# Editing an antibody Fv against a Rhodococcus ESAT-6-like protein

The target was an ESAT-6-like protein from Rhodococcus sp. EPR-157, or possibly one domain of it. The site was a helical surface mixing hydrophobic, polar and charged side chains.

Target sequence: MGEFAVELTDIENLVVRLRDMIDAVDRIVSELDSVASAVLSQWTGSAADAYAAAHADWLTSAHDLTVEITNVRIRAQQAQSSYVDSISTNLKMLGRI

Starting Fv: VH: EVQLLESGGDLIQPGGSLRLSCAASGVTLRISFMSWVRQAPGKGLEWVSIIYPDGTTYYADSVKGRFTISRDNSKNTLYLQMHSLRAEDTAVYYCARVGIRLYMDVWGKGTTVTVSS VL: DIVMTQSPSFLSASVGDRVTITCRASQGIIDYLAWYQQKPGKAPKLLIQAASKLQSGVPSRFSGSGSGTEFTLTISSLQPEDFATYYCQQSLNIPATFGQGTKVEIK

Here is the predicted structure of the unmutated complex.
């Protein structure tokens, strides 16, 4: 009960935290995109071009980060599901359920 | 306020070429994910292409090799260059701004391409 | 490609009805699901992103739920302006794919 329940609770907490992280990234990027677009609408020249290129690379990296966090979410949910299924299968084999 | 306005749709014969434009205001395309989505008459939505902020591009299999997405950062304009047009390319073409989680949060009004002999 | 399947394809309802539209993904997409509304002759409009996050300016009678492979869009009390075609879209992978649409008509 205690050790098993603590392990499942830790996995559940991780899945929630990963969702919250993606939500935070999404919000931050949306806010920064709005500010960056406003600045670049009135700023021109080689310095503005360098900034825009760096921002574009950062935004692409932020997308890639959300993909990697999503992959971790998938793996955590699969691990949780497989662990629960394995326990259920063992109980059925023992003829208890 | 982000606004997208497509143009360049026309009636064209099979095998022909067309370039669609999408003029943007209130957003800087060089730091945006931008996409083309089309809708054949009486049909659903079909994704066509996307360009990433870093310039990386992807295409639907149905248009790969025939269509090219690009942008002109100095004009803040997105393009779809279409070659070897077919009857099944007949559709309203929309440009759209895309968020980092690939949702299309701003759409243009659409421009109509008709491919007919 | 991730195939998105909507049901029903057509839905006839009266003003004030509670309407539910279902969208299924051919594989797990977590919460990477958007809902769009499209009126005749108009461009689609984003209603909901991330399965349940309502876009600014969208009435609170719209709600989304689900995760994994099955998702719902609910309109709690249908209004005259809600008669439209609704599309779901997965945004987990490229190519982005849409459901075939659900047309909500007046009864």
């Amino acid at each position: 009960m205690g050790e098993f329940a603590v392990e499942l609770t830790d996995i559940e907490n991780l899945v929630v935290r990963l969702r919250d992280m993606i939500d935070a990234v999404d919000r931050i990027v949306s806010e920064l995109d709005s500010v960056a677009s406003a600045v670049l609408s009135q700023w021109t020249g080689s310095a503005a071009d360098a900034y825009a290129a760096a921002h574009a690379d950062w935004l692409t990296s932020a997308h890639d980060l959300t993909v990697e966090i999503t992959n971790v979410r998938i793996r955590a949910q699969q691990a949780q599901s497989s662990y629960v299924d394995s326990i259920s299968t063992n109980l059925k084999m023992l003829g208890r359920i | 306020e982000v606004q997208l306005l497509e143009s360049g749709g026309d009636l064209i014969q099979p095998g022909g070429s067309l370039r669609l434009s999408c003029a943007a205001s209130g957003v800087t395309l060089r730091i945006s994910f931008m996409s083309w989505v089309r809708q054949a008459p009486g049909k659903g939505l079909e994704w066509v292409s996307i360009i990433y902020p870093d310039g990386t591009t992807y295409y639907a299999d149905s248009v790969k090799g025939r269509f090219t997405i690009s942008r002109d950062n100095s004009k803040n304009t997105l393009y779809l260059q279409m070659h070897s047009l077919r009857a099944e390319d007949t559709a309203v073409y929309y440009c759209a701004r895309v968020g980092i989680r690939l949702y299309m949060d701003v759409w243009g009004k659409g421009t109509t391409v008709t491919v007919s002999s | 490609d991730i195939v998105m399947t909507q049901s029903p394809s057509f839905l006839s309802a009266s003003v004030g009805d509670r309407v539910t539209i279902t969208c299924r993904a051919s594989q797990g997409i977590i919460d990477y699901l958007a809902w769009y509304q499209q009126k005749p002759g108009k461009a689609p409009k984003l209603l909901i992103q991330a399965a349940s996050k309502l876009q600014s300016g969208v009435p609170s009678r719209f709600s989304g739920s689900g995760s994994g492979t099955e998702f719902t869009l609910t309109i709690s009390s249908l209004q005259p302006e809600d008669f439209a075609t609704y599309y779901c879209q997965q945004s987990l992978n490229i190519p982005a794919t849409f459901g075939q649409g659900t047309k909500v008509e007046i009864k």

Every structure and binding change described here was computed, and none was measured. The prefixes H: and L: mark the antibody's heavy and light chains, while unprefixed residues belong to the target. Numbering is sequential along each chain. Each mutant was made from, and compared with, the best design so far, called the baseline.

## 1. Heavy positions 54 and 100

Changing H:aspartate 54 to glutamate and H:isoleucine 100 to leucine was predicted to leave the antibody about as able to bind the target. H:Glu54 lay against Thr60, as the aspartate had. H:Leu100 kept its contact with Val29 and His63, including the backbone hydrogen bond to the histidine, and traded Asp26 for Val25, Ala62 and Thr66. These conservative edits apparently did much the same job as the originals, and neither was kept.

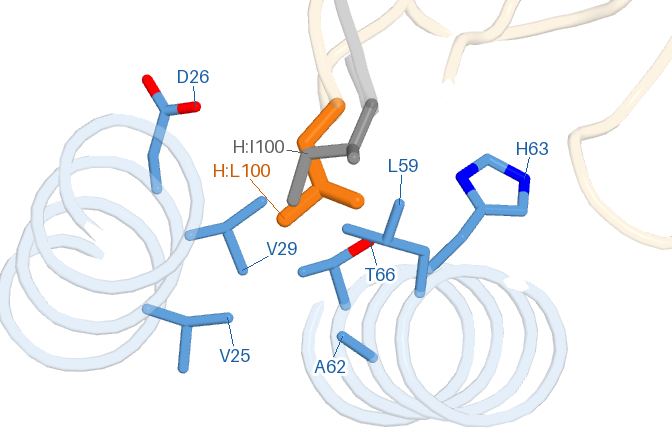
H:isoleucine 100 to leucine near Val29, His63 and Thr66, with the old side chain gray, the new one orange and target residues blue. These views use one predicted model apiece and draw its polar contacts as dashes; the text counts only contacts that most of the models share.

## 2. Heavy position 102

The mutant taking H:leucine 102 to valine, scored against the target, showed no real change in predicted affinity. The shorter side chain lost touch with His63, while Arg19 gained a salt bridge to L:Asp31 and hydrogen bonds to L:Ser52 and the backbone of L:Ala50. The loss and gains may have cancelled. The baseline stayed.

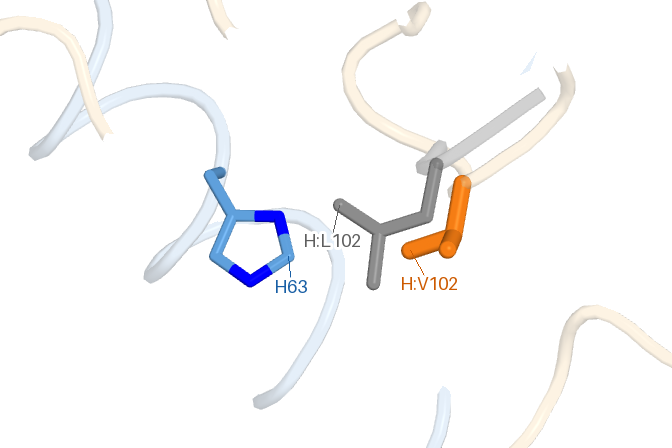
H:leucine 102 to valine, shown with His63.

## 3. Heavy position 27

Versus the baseline, the mutant with H:valine 27 to isoleucine was probably an equally good binder. Either residue only grazed Ser37, so the extra carbon seemed to have little to work with. Valine remained.

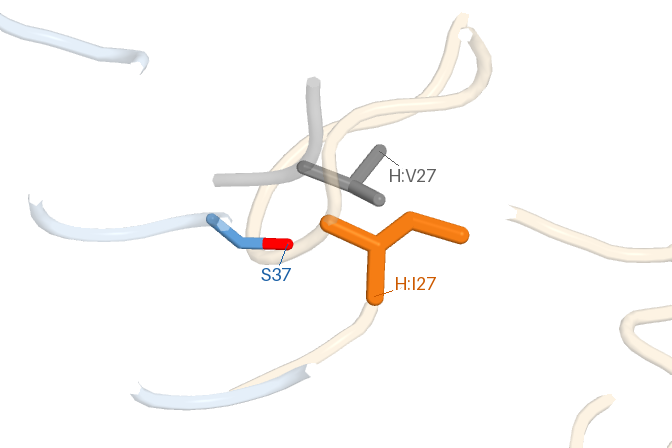
H:valine 27 to isoleucine beside Ser37.

## 4. Heavy positions 52 and 100, light positions 32 and 53

With H:tyrosine 52 to glutamate, H:isoleucine 100 to asparagine, L:tyrosine 32 to valine and L:lysine 53 to arginine, affinity was expected to decrease. The mutant could not be placed reliably on the target and was dropped. In the baseline, H:Tyr52 and H:Ile100 had hydrogen-bonded to His63, L:Tyr32 had done so to Thr70, and L:Lys53 had just brushed Asp23. Removing so much aromatic and hydrophobic surface was a plausible cause, but no edit could be singled out.

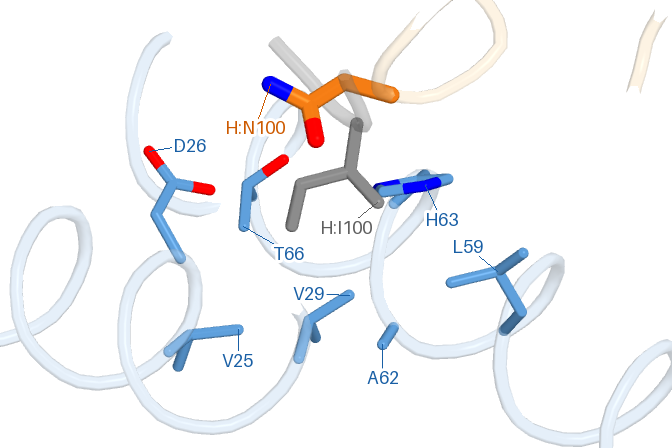
H:isoleucine 100 to asparagine, shown with Asp26, Val29 and His63.

## 5. Heavy positions 28 and 100

Next to the baseline, the mutant with H:threonine 28 to serine and H:isoleucine 100 to leucine bound about equally well in the model. Serine preserved the backbone hydrogen bond to Ser37 but gave up threonine's packing against Ser37 and Leu40. H:Leu100 again met Val29, His63 and Thr66, while H:Phe33 slipped off Leu59. Leucine again looked tolerable at H:100, though neither edit was adopted.

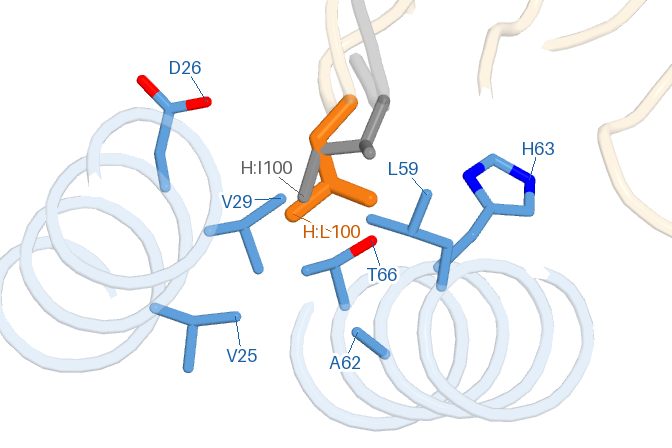
H:isoleucine 100 to leucine among Val29, His63 and Thr66.

## 6. Heavy position 28 and light position 30

Changing H:threonine 28 to asparagine and L:isoleucine 30 to leucine was predicted to leave the antibody better able to bind. Asparagine reproduced threonine's contacts with Ser37 and Leu40. In CDR-L1, leucine held on to Arg73 and Ile74 and also reached Gln77, and neighboring L:Asp31 settled against Arg19. Leucine branches farther from the backbone than isoleucine, which may have suited this patch, although the edits were not tested separately. Both entered the baseline.

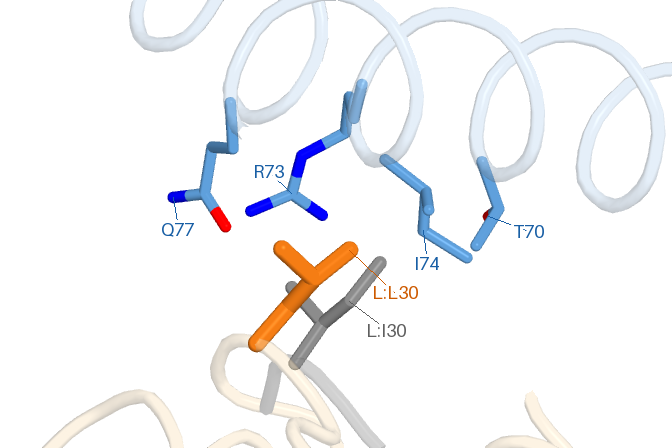
L:isoleucine 30 to leucine beside Arg73, Ile74 and Gln77.

## 7. Heavy positions 33 and 52, light positions 31 and 52

This mutant combined H:phenylalanine 33 to tyrosine, H:tyrosine 52 to phenylalanine, L:aspartate 31 to phenylalanine and L:serine 52 to glycine, and showed a large loss in predicted affinity. No trustworthy binding mode emerged. The edits removed the carboxylate that had paired with Arg19 and Arg73, and changed both aromatic rings next to His63. Either could have mattered more than trimming L:Ser52, which had only skimmed Arg19. All were discarded.

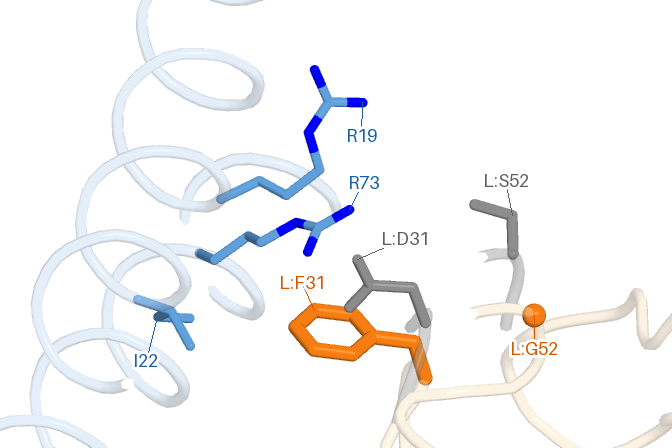
L:aspartate 31 to phenylalanine and L:serine 52 to glycine, shown with Arg19, Ile22 and Arg73.

## 8. Heavy position 33

Versus the baseline, the mutant with H:phenylalanine 33 to tyrosine alone was probably the weaker binder. The ring still touched His63 but left Leu59, and the antibody shifted. H:Tyr52 lost its hydrogen bond to His63, and H:Asp54 came away from Thr60. A hydroxyl needs room and a polar partner, and this partly hydrophobic spot apparently accommodated it poorly. Phenylalanine stayed.

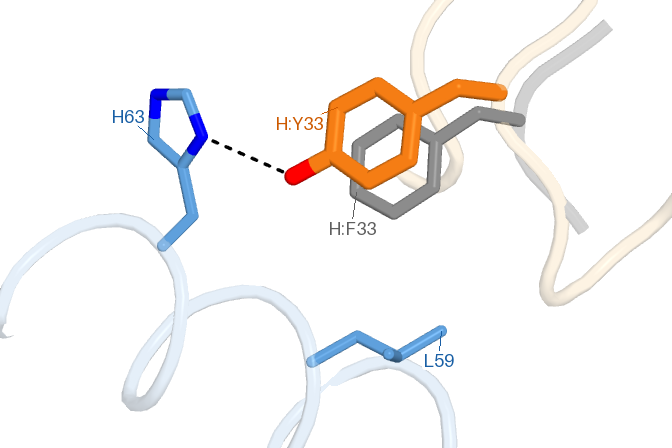
H:phenylalanine 33 to tyrosine near Leu59 and His63.

## 9. Heavy positions 28, 31 and 33, light position 32

With H:asparagine 28 to threonine, H:isoleucine 31 to valine, H:phenylalanine 33 to proline and L:tyrosine 32 to glycine, affinity was expected to fall sharply. The modelled complex was too uncertain to read. H:Ile31 had nestled among Ala36, Leu40, Ala52, His55 and Ala56, and the mutant shortened it while removing the rings facing Leu59, His63 and Thr70. That lost bulk seemed a likelier cause than restoring the original threonine. The baseline was unchanged.

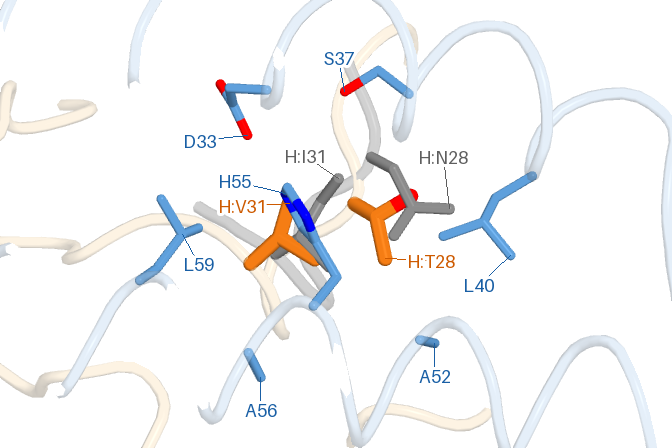
H:isoleucine 31 to valine and H:asparagine 28 to threonine, shown with Ser37, Leu40, Ala52, His55 and Ala56.

## 10. Light position 31

Next to the baseline, the mutant with L:aspartate 31 to glutamate was predicted to bind better. Glutamate kept the salt bridge to Arg73 and still lay against Arg19, though it no longer formed a salt bridge there. Elsewhere, H:Arg101 paired with Asp26 and moved out of range of the like-charged Arg73, while H:Asn28 loosened from Leu40. The longer acid may have allowed a more favorable arrangement of these charges. It joined the baseline.

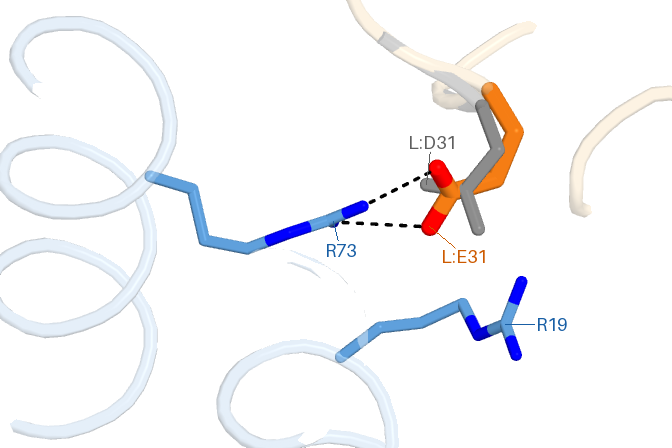
L:aspartate 31 to glutamate with Arg19 and Arg73.

## 11. Heavy positions 28 and 29, light positions 32 and 93

Changing H:asparagine 28 to isoleucine, H:leucine 29 to isoleucine, L:tyrosine 32 to histidine and L:asparagine 93 to glutamate was predicted to improve the antibody's ability to bind. H:Ile28 rested against Ser37, whereas asparagine had by then only brushed Leu40. L:His32 stayed against Thr70 without tyrosine's hydrogen bond. Positions H:29 and L:93 made no lasting target contact before or after. These contacts did not clearly explain the gain, and all four edits were carried forward together.

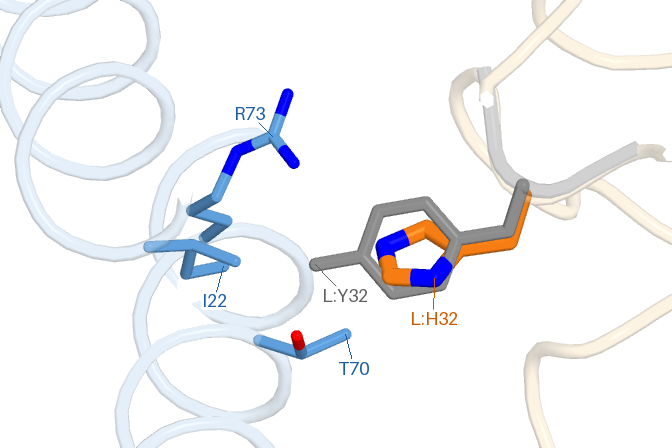
L:tyrosine 32 to histidine, shown with Ile22, Thr70 and Arg73.

## 12. Heavy positions 30, 52, 53 and 100

The mutant with H:arginine 30 to lysine, H:tyrosine 52 to leucine, H:proline 53 to alanine and H:isoleucine 100 to valine showed a large loss in computed affinity. The antibody took up a different pose. H:Leu52 and H:Val100 sat away from His63, the former against Ile74 and the latter against Thr66, Val67 and Thr70. H:Ala53 abandoned proline's place by Ala56 and Leu59, and H:Lys30 found no stable partner. Together, the smaller side chains apparently could not hold the original fit, and none was kept.

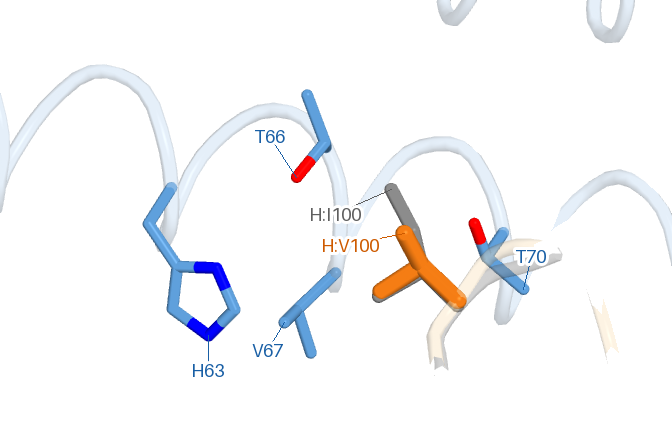
H:isoleucine 100 to valine with His63, Thr66, Val67 and Thr70, the old binder laid onto the new pose.

## 13. Heavy position 53 and light position 92

Versus the baseline, the mutant with H:proline 53 to glutamate and L:leucine 92 to isoleucine was probably a much weaker binder. Glutamate hydrogen-bonded to Thr60 but lost Leu59 and brought its negative charge close to Asp57. H:Asp54 lost its hold on Thr60, and L:Ile92 touched Thr70 instead of Ile74. Charge repulsion and lost hydrophobic contact may both have contributed, despite a salt bridge forming between H:Arg30 and Asp49. Both edits were set aside.

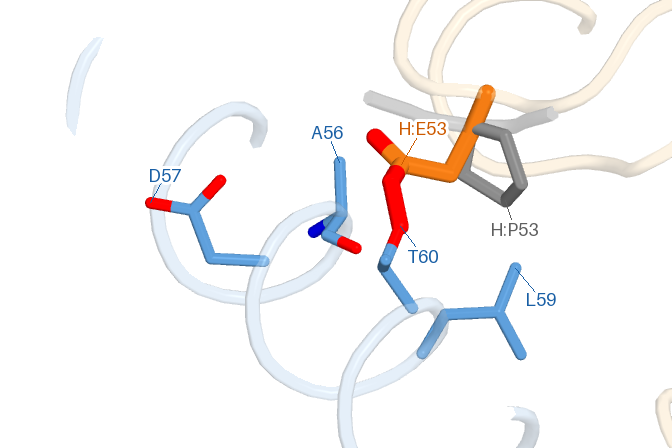
H:proline 53 to glutamate near Ala56, Asp57, Leu59 and Thr60.

## 14. Heavy position 52 and light position 30

With H:tyrosine 52 to tryptophan and L:leucine 30 to glutamine, affinity was expected to decrease. Tryptophan covered Thr60 and His63 but lacked tyrosine's hydrogen bond, and the backbone hydrogen bond between H:Asp54 and Thr60 also went. Glutamine hydrogen-bonded to Arg73 and Gln77, yet both it and L:Leu92 were out of contact with Ile74. The new polar contacts seemingly did not repay these losses, so the baseline stood.

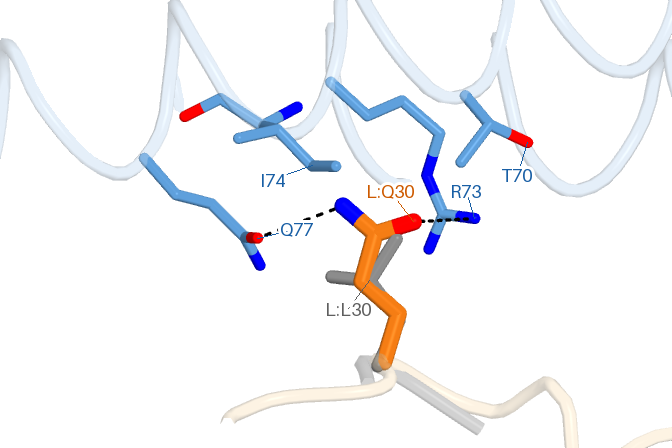
L:leucine 30 to glutamine beside Arg73, Ile74 and Gln77.

## 15. Light position 92

Next to the baseline, the mutant with L:leucine 92 to tryptophan bound less well in the model. The large ring spanned Thr70 and Ile74, and L:Glu31 gained a salt bridge to Arg19, but L:Leu30 lost contact with Ile74. Tryptophan may have crowded its neighbor off the hydrophobic side chain they had shared. Leucine was retained.

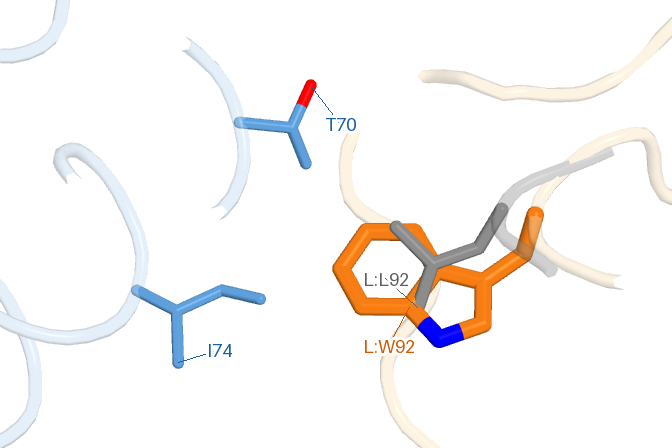
L:leucine 92 to tryptophan with Thr70 and Ile74.

## 16. Heavy position 33 and light position 30

Changing H:phenylalanine 33 to tyrosine and L:leucine 30 to isoleucine was predicted to leave the antibody far less able to bind. Tyrosine reached both Leu59 and His63 this time, but the backbone hydrogen bond between H:Asp54 and Thr60 broke again. L:Ile30 touched Arg73 without Ile74. The loss was larger than with tyrosine alone in mutant 8, hinting that leucine mattered at L:30, though the baselines differed. Neither edit was kept.

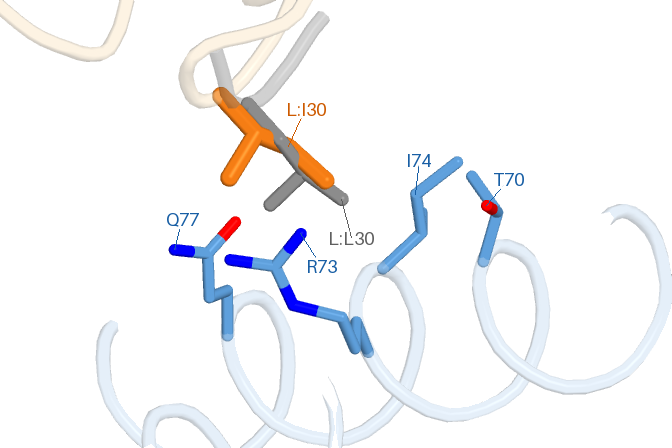
L:leucine 30 to isoleucine near Arg73, Ile74 and Gln77.

## 17. Heavy position 33

The mutant taking H:phenylalanine 33 to alanine showed a large loss in predicted affinity. Alanine held neither Leu59 nor His63. H:Leu102 also left His63, and the backbone hydrogen bonds linking H:Ile100 to His63 and H:Asp54 to Thr60 disappeared. The phenyl ring thus seemed to support contacts in neighboring loops as well as making its own. It remained in the baseline.

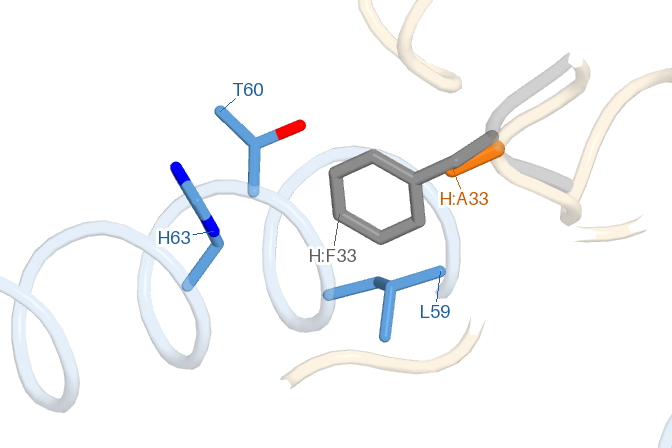
H:phenylalanine 33 to alanine, shown with Leu59, Thr60 and His63.

## 18. Heavy position 30, light positions 31, 32 and 93

Versus the baseline, the mutant with H:arginine 30 to alanine, L:glutamate 31 to aspartate, L:histidine 32 to tryptophan and L:glutamate 93 to valine was probably the weaker binder. L:Asp31 kept the Arg73 salt bridge but no longer lay against Arg19. L:Trp32 added contact with Thr66 and a hydrogen bond to Thr70, while L:Leu92 lost Ile74. Positions H:30 and L:93 had little or no target contact either way. Undoing the edit from mutant 10 may have contributed, but was not isolated here. The set was not adopted.

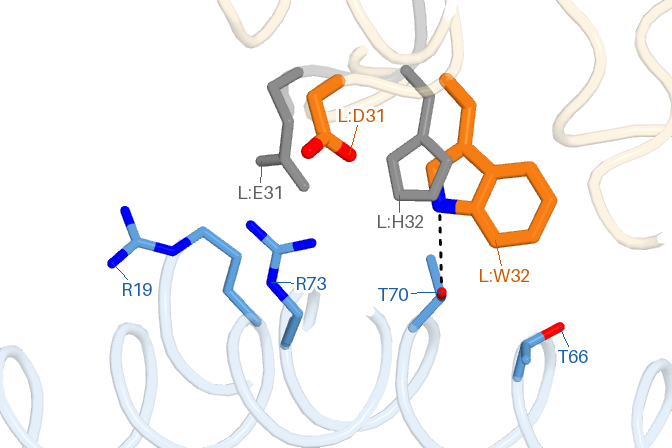
L:histidine 32 to tryptophan and L:glutamate 31 to aspartate with Arg19, Thr66, Thr70 and Arg73.

## The best design and what the target wants

Mutant 11 was the best overall, with a confidently modelled interface and much stronger predicted binding than the start. It differed from the starting Fv by H:Ile28, H:Ile29, L:Leu30, L:Glu31, L:His32 and L:Glu93.

Final Fv: VH: EVQLLESGGDLIQPGGSLRLSCAASGVIIRISFMSWVRQAPGKGLEWVSIIYPDGTTYYADSVKGRFTISRDNSKNTLYLQMHSLRAEDTAVYYCARVGIRLYMDVWGKGTTVTVSS VL: DIVMTQSPSFLSASVGDRVTITCRASQGILEHLAWYQQKPGKAPKLLIQAASKLQSGVPSRFSGSGSGTEFTLTISSLQPEDFATYYCQQSLEIPATFGQGTKVEIK

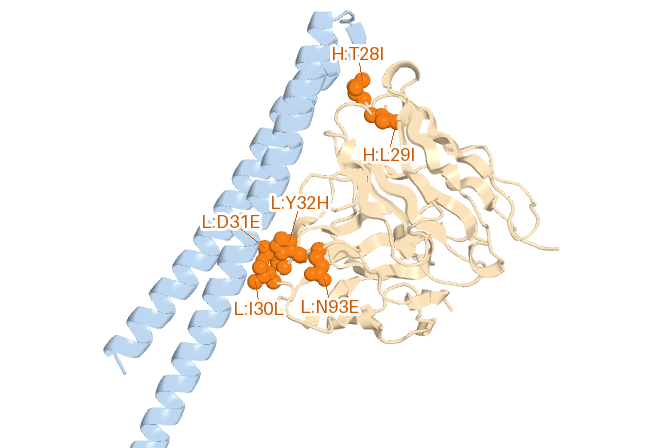
The whole final complex, with the target pale blue, the binder pale orange and side chains that differ from the start as orange spheres.

The predictions favored a heavy chain fitted closely around Leu59 and His63. The clearest requirement was phenylalanine at H:33, where tyrosine and alanine each lowered predicted affinity on their own. Around it sat H:Tyr52, hydrogen-bonded to His63, H:Pro53 against Ala56 and Leu59, H:Asp54 at Thr60, and isoleucine or leucine at H:100. H:Ile31 covered the nearby patch at Ala36 and Leu40. Evidence for these surrounding positions came only from combined edits.

On the light chain, the predictions favored glutamate at L:31 facing Arg19 and Arg73, leucines at L:30 and L:92 sharing Ile74, and a ring such as histidine at L:32 against Thr70. The acidic Asp23 was met by H:Arg101 and L:Lys53.

The models argued against stripping bulk from around His63, placing an acid near Asp57, or crowding Ile74 with tryptophan. Extra polar contacts were no guarantee, since the salt bridge from H:Arg30 to Asp49 reappeared in several mutants predicted to bind worse. What the predictions favored most consistently was keeping the existing fit around His63 and Ile74 intact.